# Side-chain substitutions in a minibinder against a bacterial GxxExxY protein

## The covered surface

The binder covered a largely helical face of its target, a bacterial GxxExxY protein, where nonpolar and aromatic side chains lay among basic ones. The effects reported here come from computed structures and rankings, and are plausible but untested predictions.

Target sequence: MILYTEIMIQIIQAKLSYKLVGLCFQVHNELGRFCREKQYSDLLETLLLEYNIRFHKEVFIDNETRSNKPDYIIEDTIIIDLKAKRVITKEDYYQMQRYLKNSNIQLGIIVNFRDSFLKPKRVINTSFNHS

Starting binder, 76 residues: MKNKDFTKKEKEKLEKEFKELLKEFEELFKKGKIPEELLELAKDAFKIFKKNKGDYEGAVELAKAFKNFIKKVKKQ

Backbone model:
Amino acid sequence: MILYTEIMIQIIQAKLSYKLVGLCFQVHNELGRFCREKQYSDLLETLLLEYNIRFHKEVFIDNETRSNKPDYIIEDTIIIDLKAKRVITKEDYYQMQRYLKNSNIQLGIIVNFRDSFLKPKRVINTSFNHS
Amino acid sequence: MKNKDFTKKEKEKLEKEFKELLKEFEELFKKGKIPEELLELAKDAFKIFKKNKGDYEGAVELAKAFKNFIKKVKKQ
């Protein structure tokens, strides 16, 4: 019976994403909305380490934008992309979809710290392949 | 500048819902319907919910994942 394994994975991922967004709120409360992206990412890393959450910094090469800014892969199950810009665009979602597909990770989160109230955006990998 | 916390109504609703879900998981464990590992996962999720602020969408999705599991277990 594979039912329990699939649903347990859903619970674990939902729990991790909830915790991760909570840490982003903490970063936003501490630094406010006018810092540079590196300041937000540095504090988030400190919090991830404090809570024993494993992560890797990845350099995603996006041929369309030529961006190589590091994104975080959290416990091999979530990509988080930290932004500090006026508005999140359709291109940001498309880029996250590409990251998710290329890494075969199911969930992406885009967080824009320039917002007055943090509004994390969850992006689902439509091509996710179970293994 | 501060982030948006749960409203008082949101907090009360979610806390009641998570307490009810945890009670259901404890009952299923006592009946031998779920392993201890899964009960501990539910307890940890409730602890994390109490520590975090303001991600209503995430809290709803977490509760939904637990509800879906309970529904499936009770059908079997």

At the start, binder helices 2 and 3 lay along the target from I7 to K19. The loop between them reached target Y18, F25 and R122, and binder N3 bonded near target H28. Each design was built on and compared with the baseline, the best design up to that point.

## The helices and their connecting loop

Should M1Q, A45D and E57V be made together, recognition of the target was predicted to deteriorate sharply. The model could not place this binder reliably. Binder M1 and E57 had been peripheral, whereas A45 had rested against target K15 and may have lacked room for a carboxylate.

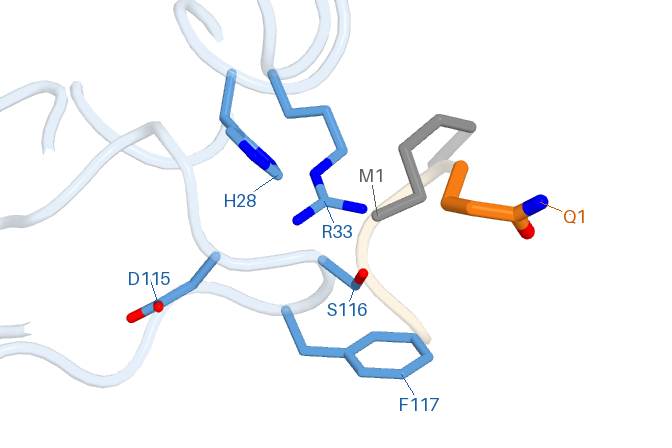
M1Q near target H28, S116 and F117, with the old side chain in gray, the new in orange and target residues in blue. Each close-up shows one of several predicted models, with close polar atoms joined by dashes; the text follows the consensus of the predictions, so the two can differ.

On assessment, N52W, K53P and F69Y seemed to help predicted binding, and this design became the baseline. Binder N52 had contacted target Y18 and G22. Tryptophan kept a backbone hydrogen bond to Y18, spread across target K19, G22, L23 and Y51, and bonded to Q26. Binder P53 made little contact, and Y69 retained target Y4 and I7 but lost I11. The broad indole ring, suited to the space over a glycine, was the likeliest contributor, though it was not tested alone.

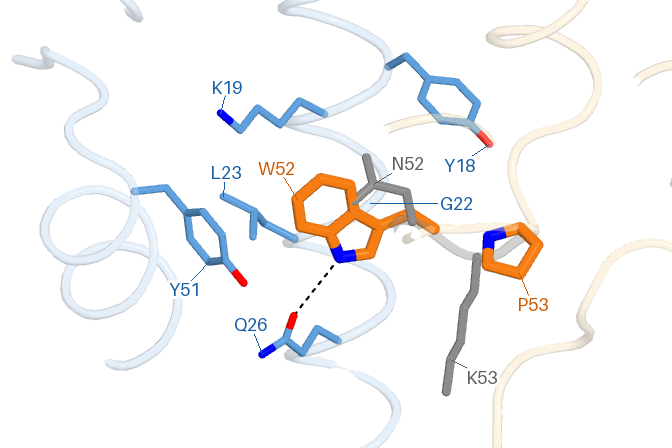
N52W and K53P with target Y18, K19, G22, L23, Q26 and Y51.

Per the model, binding after E57L and G58N moved steeply downward. Binder position 57 still only grazed target R122, while N58 met target A14 and bonded to S17. Farther along, binder L62 lost target K15 and A65 lost I11, suggesting that a side chain in place of glycine disturbed the seating of helix 3.

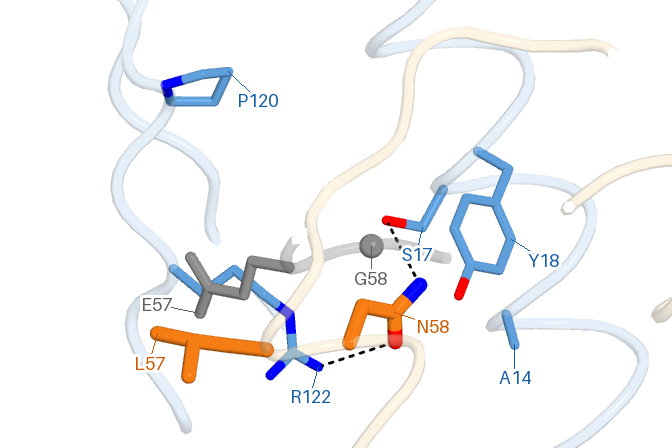
G58N and E57L near target A14, S17, Y18 and R122.

What the D55L and A59T variant did to predicted binding was reduce it greatly. Binder D55 had lain against target Y18, V21 and F25 and formed a salt bridge with R122; leucine kept only Y18 and V21. Binder T59 bonded to target Y18, where alanine had simply rested against it, and the binder shifted. Loss of the charge pair and crowding of the tyrosine were both plausible causes.

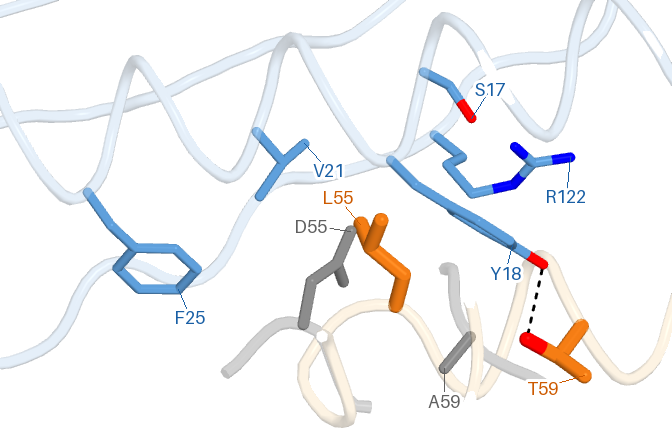
D55L and A59T among target Y18, V21, F25 and R122.

With D55F and L62D, the binder was expected to bind less tightly. Binder F55 touched target R122 but could not form a salt bridge. Binder D62 took up that role and bonded to target Y18, abandoning the leucine's contacts with A14 and K15 as the binder shifted. The relocated charge apparently did not compensate.

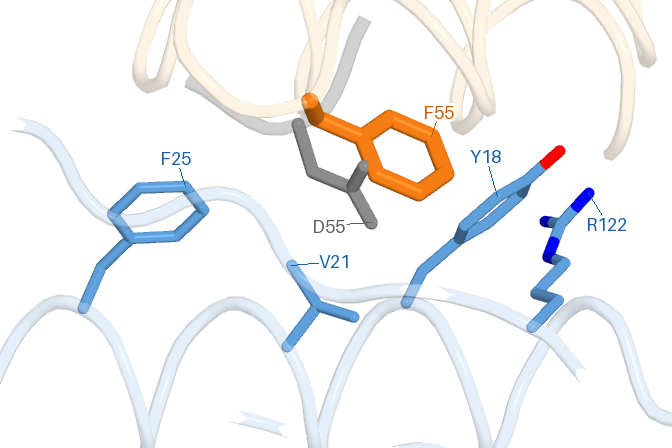
D55F beside target Y18, V21, F25 and R122.

## Around target K15 and Y18

Had D44A and F49L been adopted, predicted recognition would have deteriorated severely. No dependable binding arrangement emerged. Alanine removed the salt bridge from binder D44 to target K15, a possible cause. Binder F49 had made a backbone hydrogen bond to target Y18, and its ring may also have supported the binder's fold.

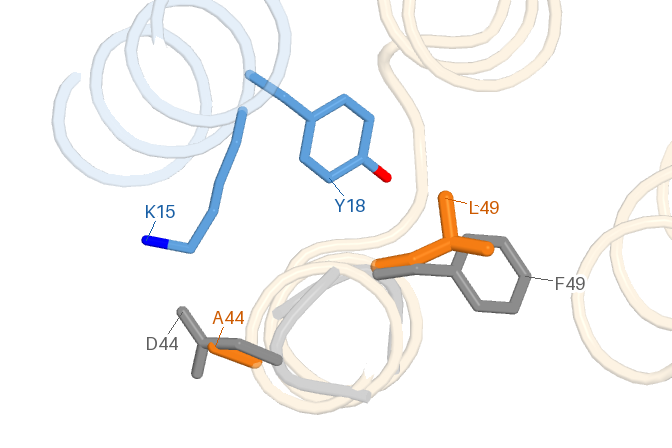
D44A and F49L near target K15 and Y18.

In the model, N3A, A45E and G58A appeared to hurt binding badly, and the binder's position became uncertain. Binder N3 had hydrogen-bonded to target H28, N29 and the backbone of F25 and L118, using an amide that alanine lacks. Binder A45 and G58, close to target K15 and Y18 respectively, both grew, so the cause could not be singled out.

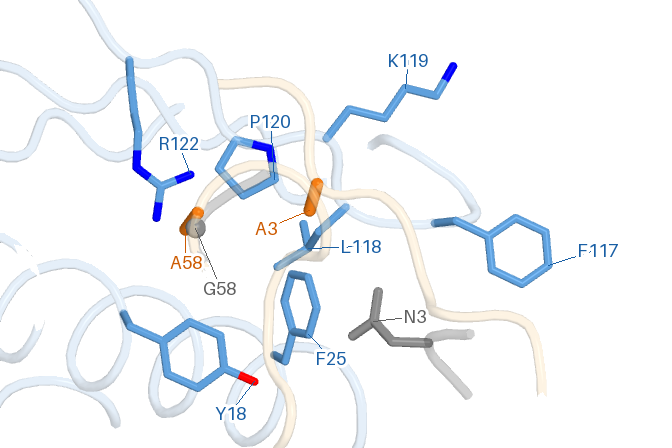
N3A and G58A, laid onto the earlier design's pose, with target Y18, F25, L118 and R122.

After L38A and I48L, modelled binding moved upward, and both substitutions entered the baseline. Binder A38 settled against target M8, which leucine had only brushed. Binder L48 covered target K15, Y18 and K19 as isoleucine had, and the backbone bond from binder F49 disappeared. The contacts explained little of the gain, although leucine's greater preference for helices may have helped.

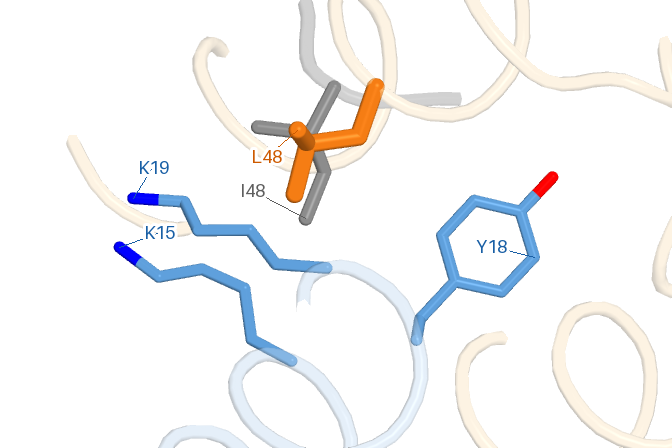
I48L against target K15, Y18 and K19.

The predicted effect of G54M, G58L and A59L was to reduce binding drastically. Binder L58 reached target A14 and R122, but M54 and L59 found no lasting partner, and the binder adopted a different pose. Three small residues near target Y18 and F25 had become bulky, which probably prevented the original close approach.

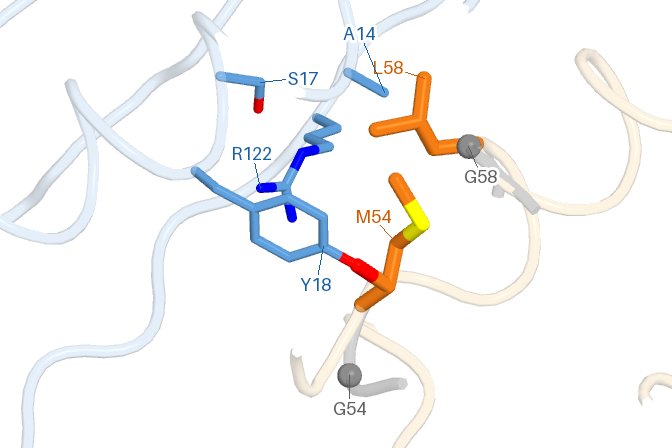
G58L and G54M near target A14, S17, Y18 and R122, with the old binder laid onto the new pose.

With A65M and V73I, the binder was expected to bind about as tightly as before, and the baseline was retained. Binder M65 added target A14 to the alanine's contacts with Q10 and I11, and I73 newly reached target Y4. Extra nonpolar contact was therefore tolerated here without evident benefit.

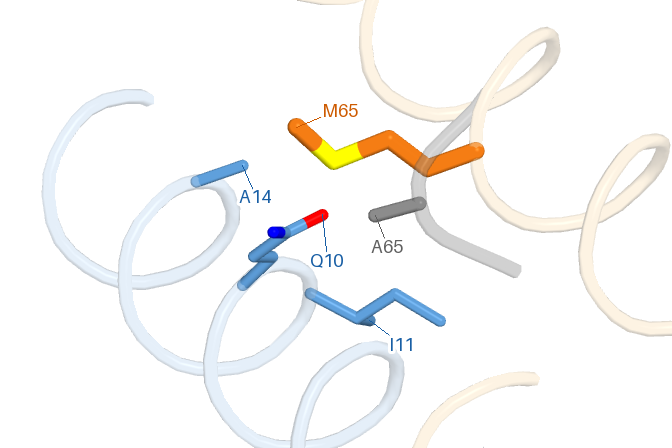
A65M against target Q10, I11 and A14.

If L48Y and G58F were introduced, recognition was predicted to deteriorate greatly. The model gave no trustworthy complex. Binder L48 had fitted among target K15, Y18 and K19, and G58 had lain close to Y18 and R122, so aromatic rings may have overfilled either site.

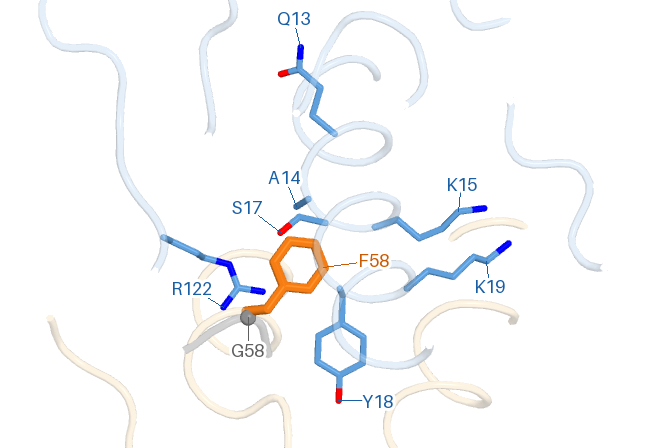
G58F, laid onto the earlier design's pose, among target A14, S17, Y18 and R122.

## Near target M8 and R122

When modelled, A38I and D55E seemed to hurt binding. Binder I38 touched target M8 as alanine had, although binder Y69 lost that contact. Binder E55 preserved the salt bridge to target R122 but no longer lay against Y18. Charge alone may thus have been insufficient at position 55, though the larger residue at 38 could also have been responsible.

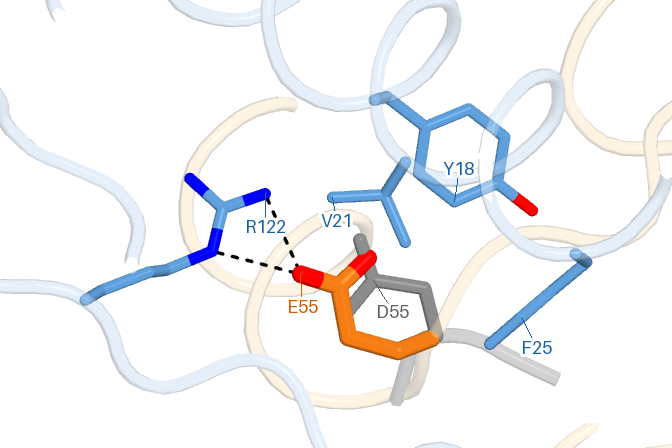
D55E with target Y18, V21, F25 and R122.

According to the model, binding after P35H and A59D moved far downward, with no well-defined placement on the target. Binder P35 and A59 had only skimmed target M8 and Y18, respectively. Aspartate may have pressed an unpaired charge against the tyrosine, while losing proline may have altered the approach to helix 2.

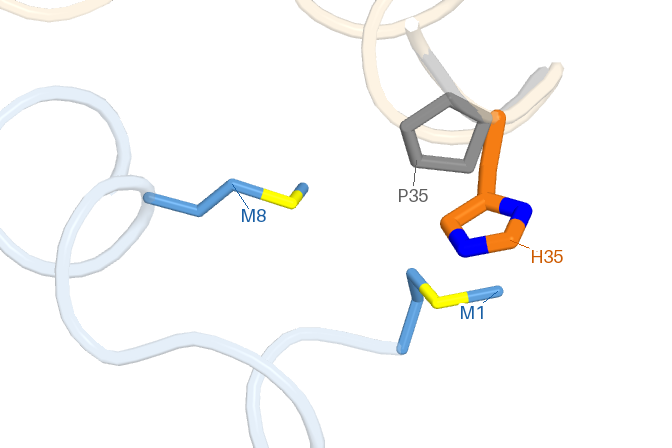
P35H, laid onto the earlier design's pose, near target M1 and M8.

What G54P, D55F and K72N did to computed binding was reduce it markedly. Binder N72 kept the lysine's contact with target I7, and P54 remained marginal. Binder F55 lay on target V21, F25 and P120 but lost Y18 and the salt bridge to R122. Proline may also have strained a loop that relied on glycine's flexibility.

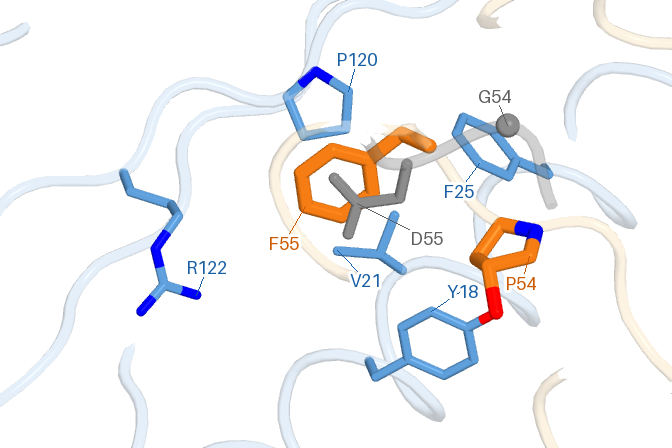
D55F and G54P near target Y18, V21, F25, P120 and R122.

## The central leucines and the rim

With L41I, L48V and L62F, the binder was expected to bind less tightly. Binder I41 kept target M8 and I12 but lost I11 and K15, and V48 lost target Y18. Binder F62 gained that tyrosine, while D55 lost it. The residues branched close to the backbone seemed to lack leucine's reach.

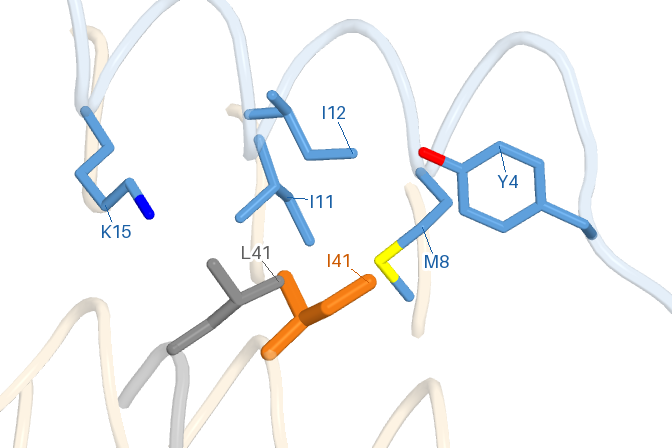
L41I among target M8, I11, I12 and K15.

Should E37K, P53L and D55I be combined, recognition was predicted to deteriorate steeply. The binder could not be positioned with confidence. Binder E37 and P53 had scarcely met the target, so removal of the D55 charge opposite target R122 was the most direct explanation, though not an isolated one.

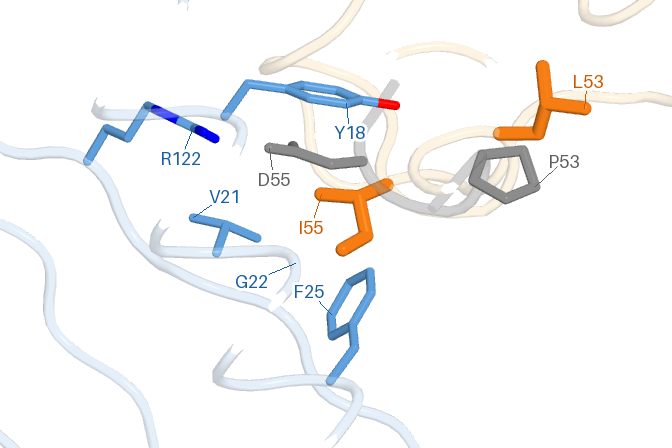
D55I and P53L, laid onto the earlier design's pose, with target Y18, V21, F25 and R122.

In the prediction, K51E and E57G appeared to hurt binding considerably. Binder position 51 lost a faint contact with target Y51, and position 57 stayed at the edge of target R122. These contacts did not account for so large a loss; glycine may have destabilized the start of helix 3.

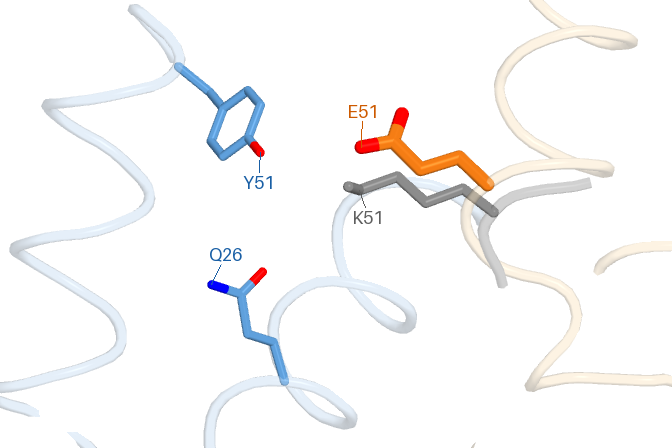
K51E near target Q26 and Y51.

Per the model, binding after E57R and L62S moved sharply downward, and no convincing complex was found. Binder R57 would have brought a positive charge near target R122, while serine removed the nonpolar cover that binder L62 had given target A14 and K15. Either could have been damaging.

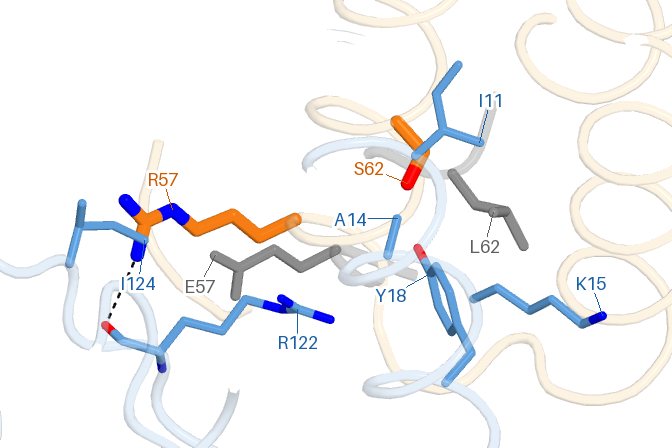
L62S and E57R near target A14, K15, Y18 and R122.

What the D44E and A65L variant did to predicted binding was improve it, making it the new baseline. Binder E44 kept the salt bridge to target K15 but lost the aspartate's packing against it. Binder L65 covered target Q10 and I11, as alanine had, while Y69 withdrew from I11. Fuller cover by leucine or glutamate's greater preference for helices may have helped, but the two were not separated.

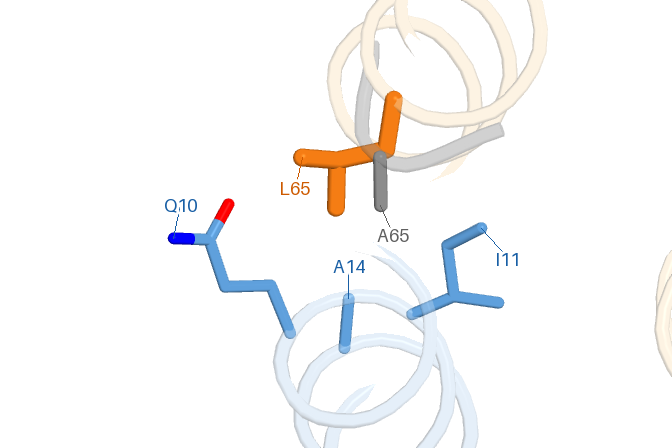
A65L against target Q10, I11 and A14.

## The interface as a whole

This last design was the best overall. It carried L38A, D44E, I48L, N52W, K53P, A65L and F69Y, and was predicted to bind far better than the start, with a confidently modelled interface.

Final binder: MKNKDFTKKEKEKLEKEFKELLKEFEELFKKGKIPEEALELAKEAFKLFKKWPGDYEGAVELAKLFKNYIKKVKKQ

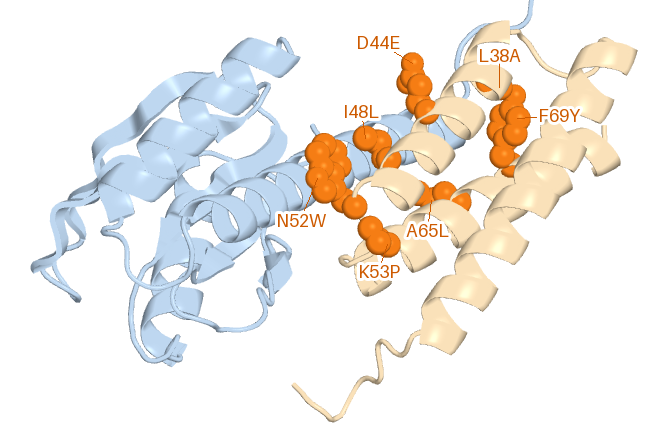
The final complex, with the target in pale blue, the binder in pale orange and side chains that differ from the start as orange spheres.

The predictions favored nonpolar cover along the target helix. Binder leucines at 41, 48, 62 and 65 together covered target I11, I12, A14, K15, Y18 and K19, supported by binder A38 on target M8, F66 on I11, and Y69 and K72 on I7. A broad aromatic residue suited binder position 52, over target G22. Acidic residues suited the two basic anchors: glutamate or aspartate at binder 44 for target K15, and aspartate at 55 for R122.

The predictions disfavored enlarging binder G54, G58 or A59 near target Y18, placing acids at 45, shortening the central leucines, and replacing D55 or E57. Because every substitution was made in combination, these were preferences inferred across designs rather than effects established for single residues.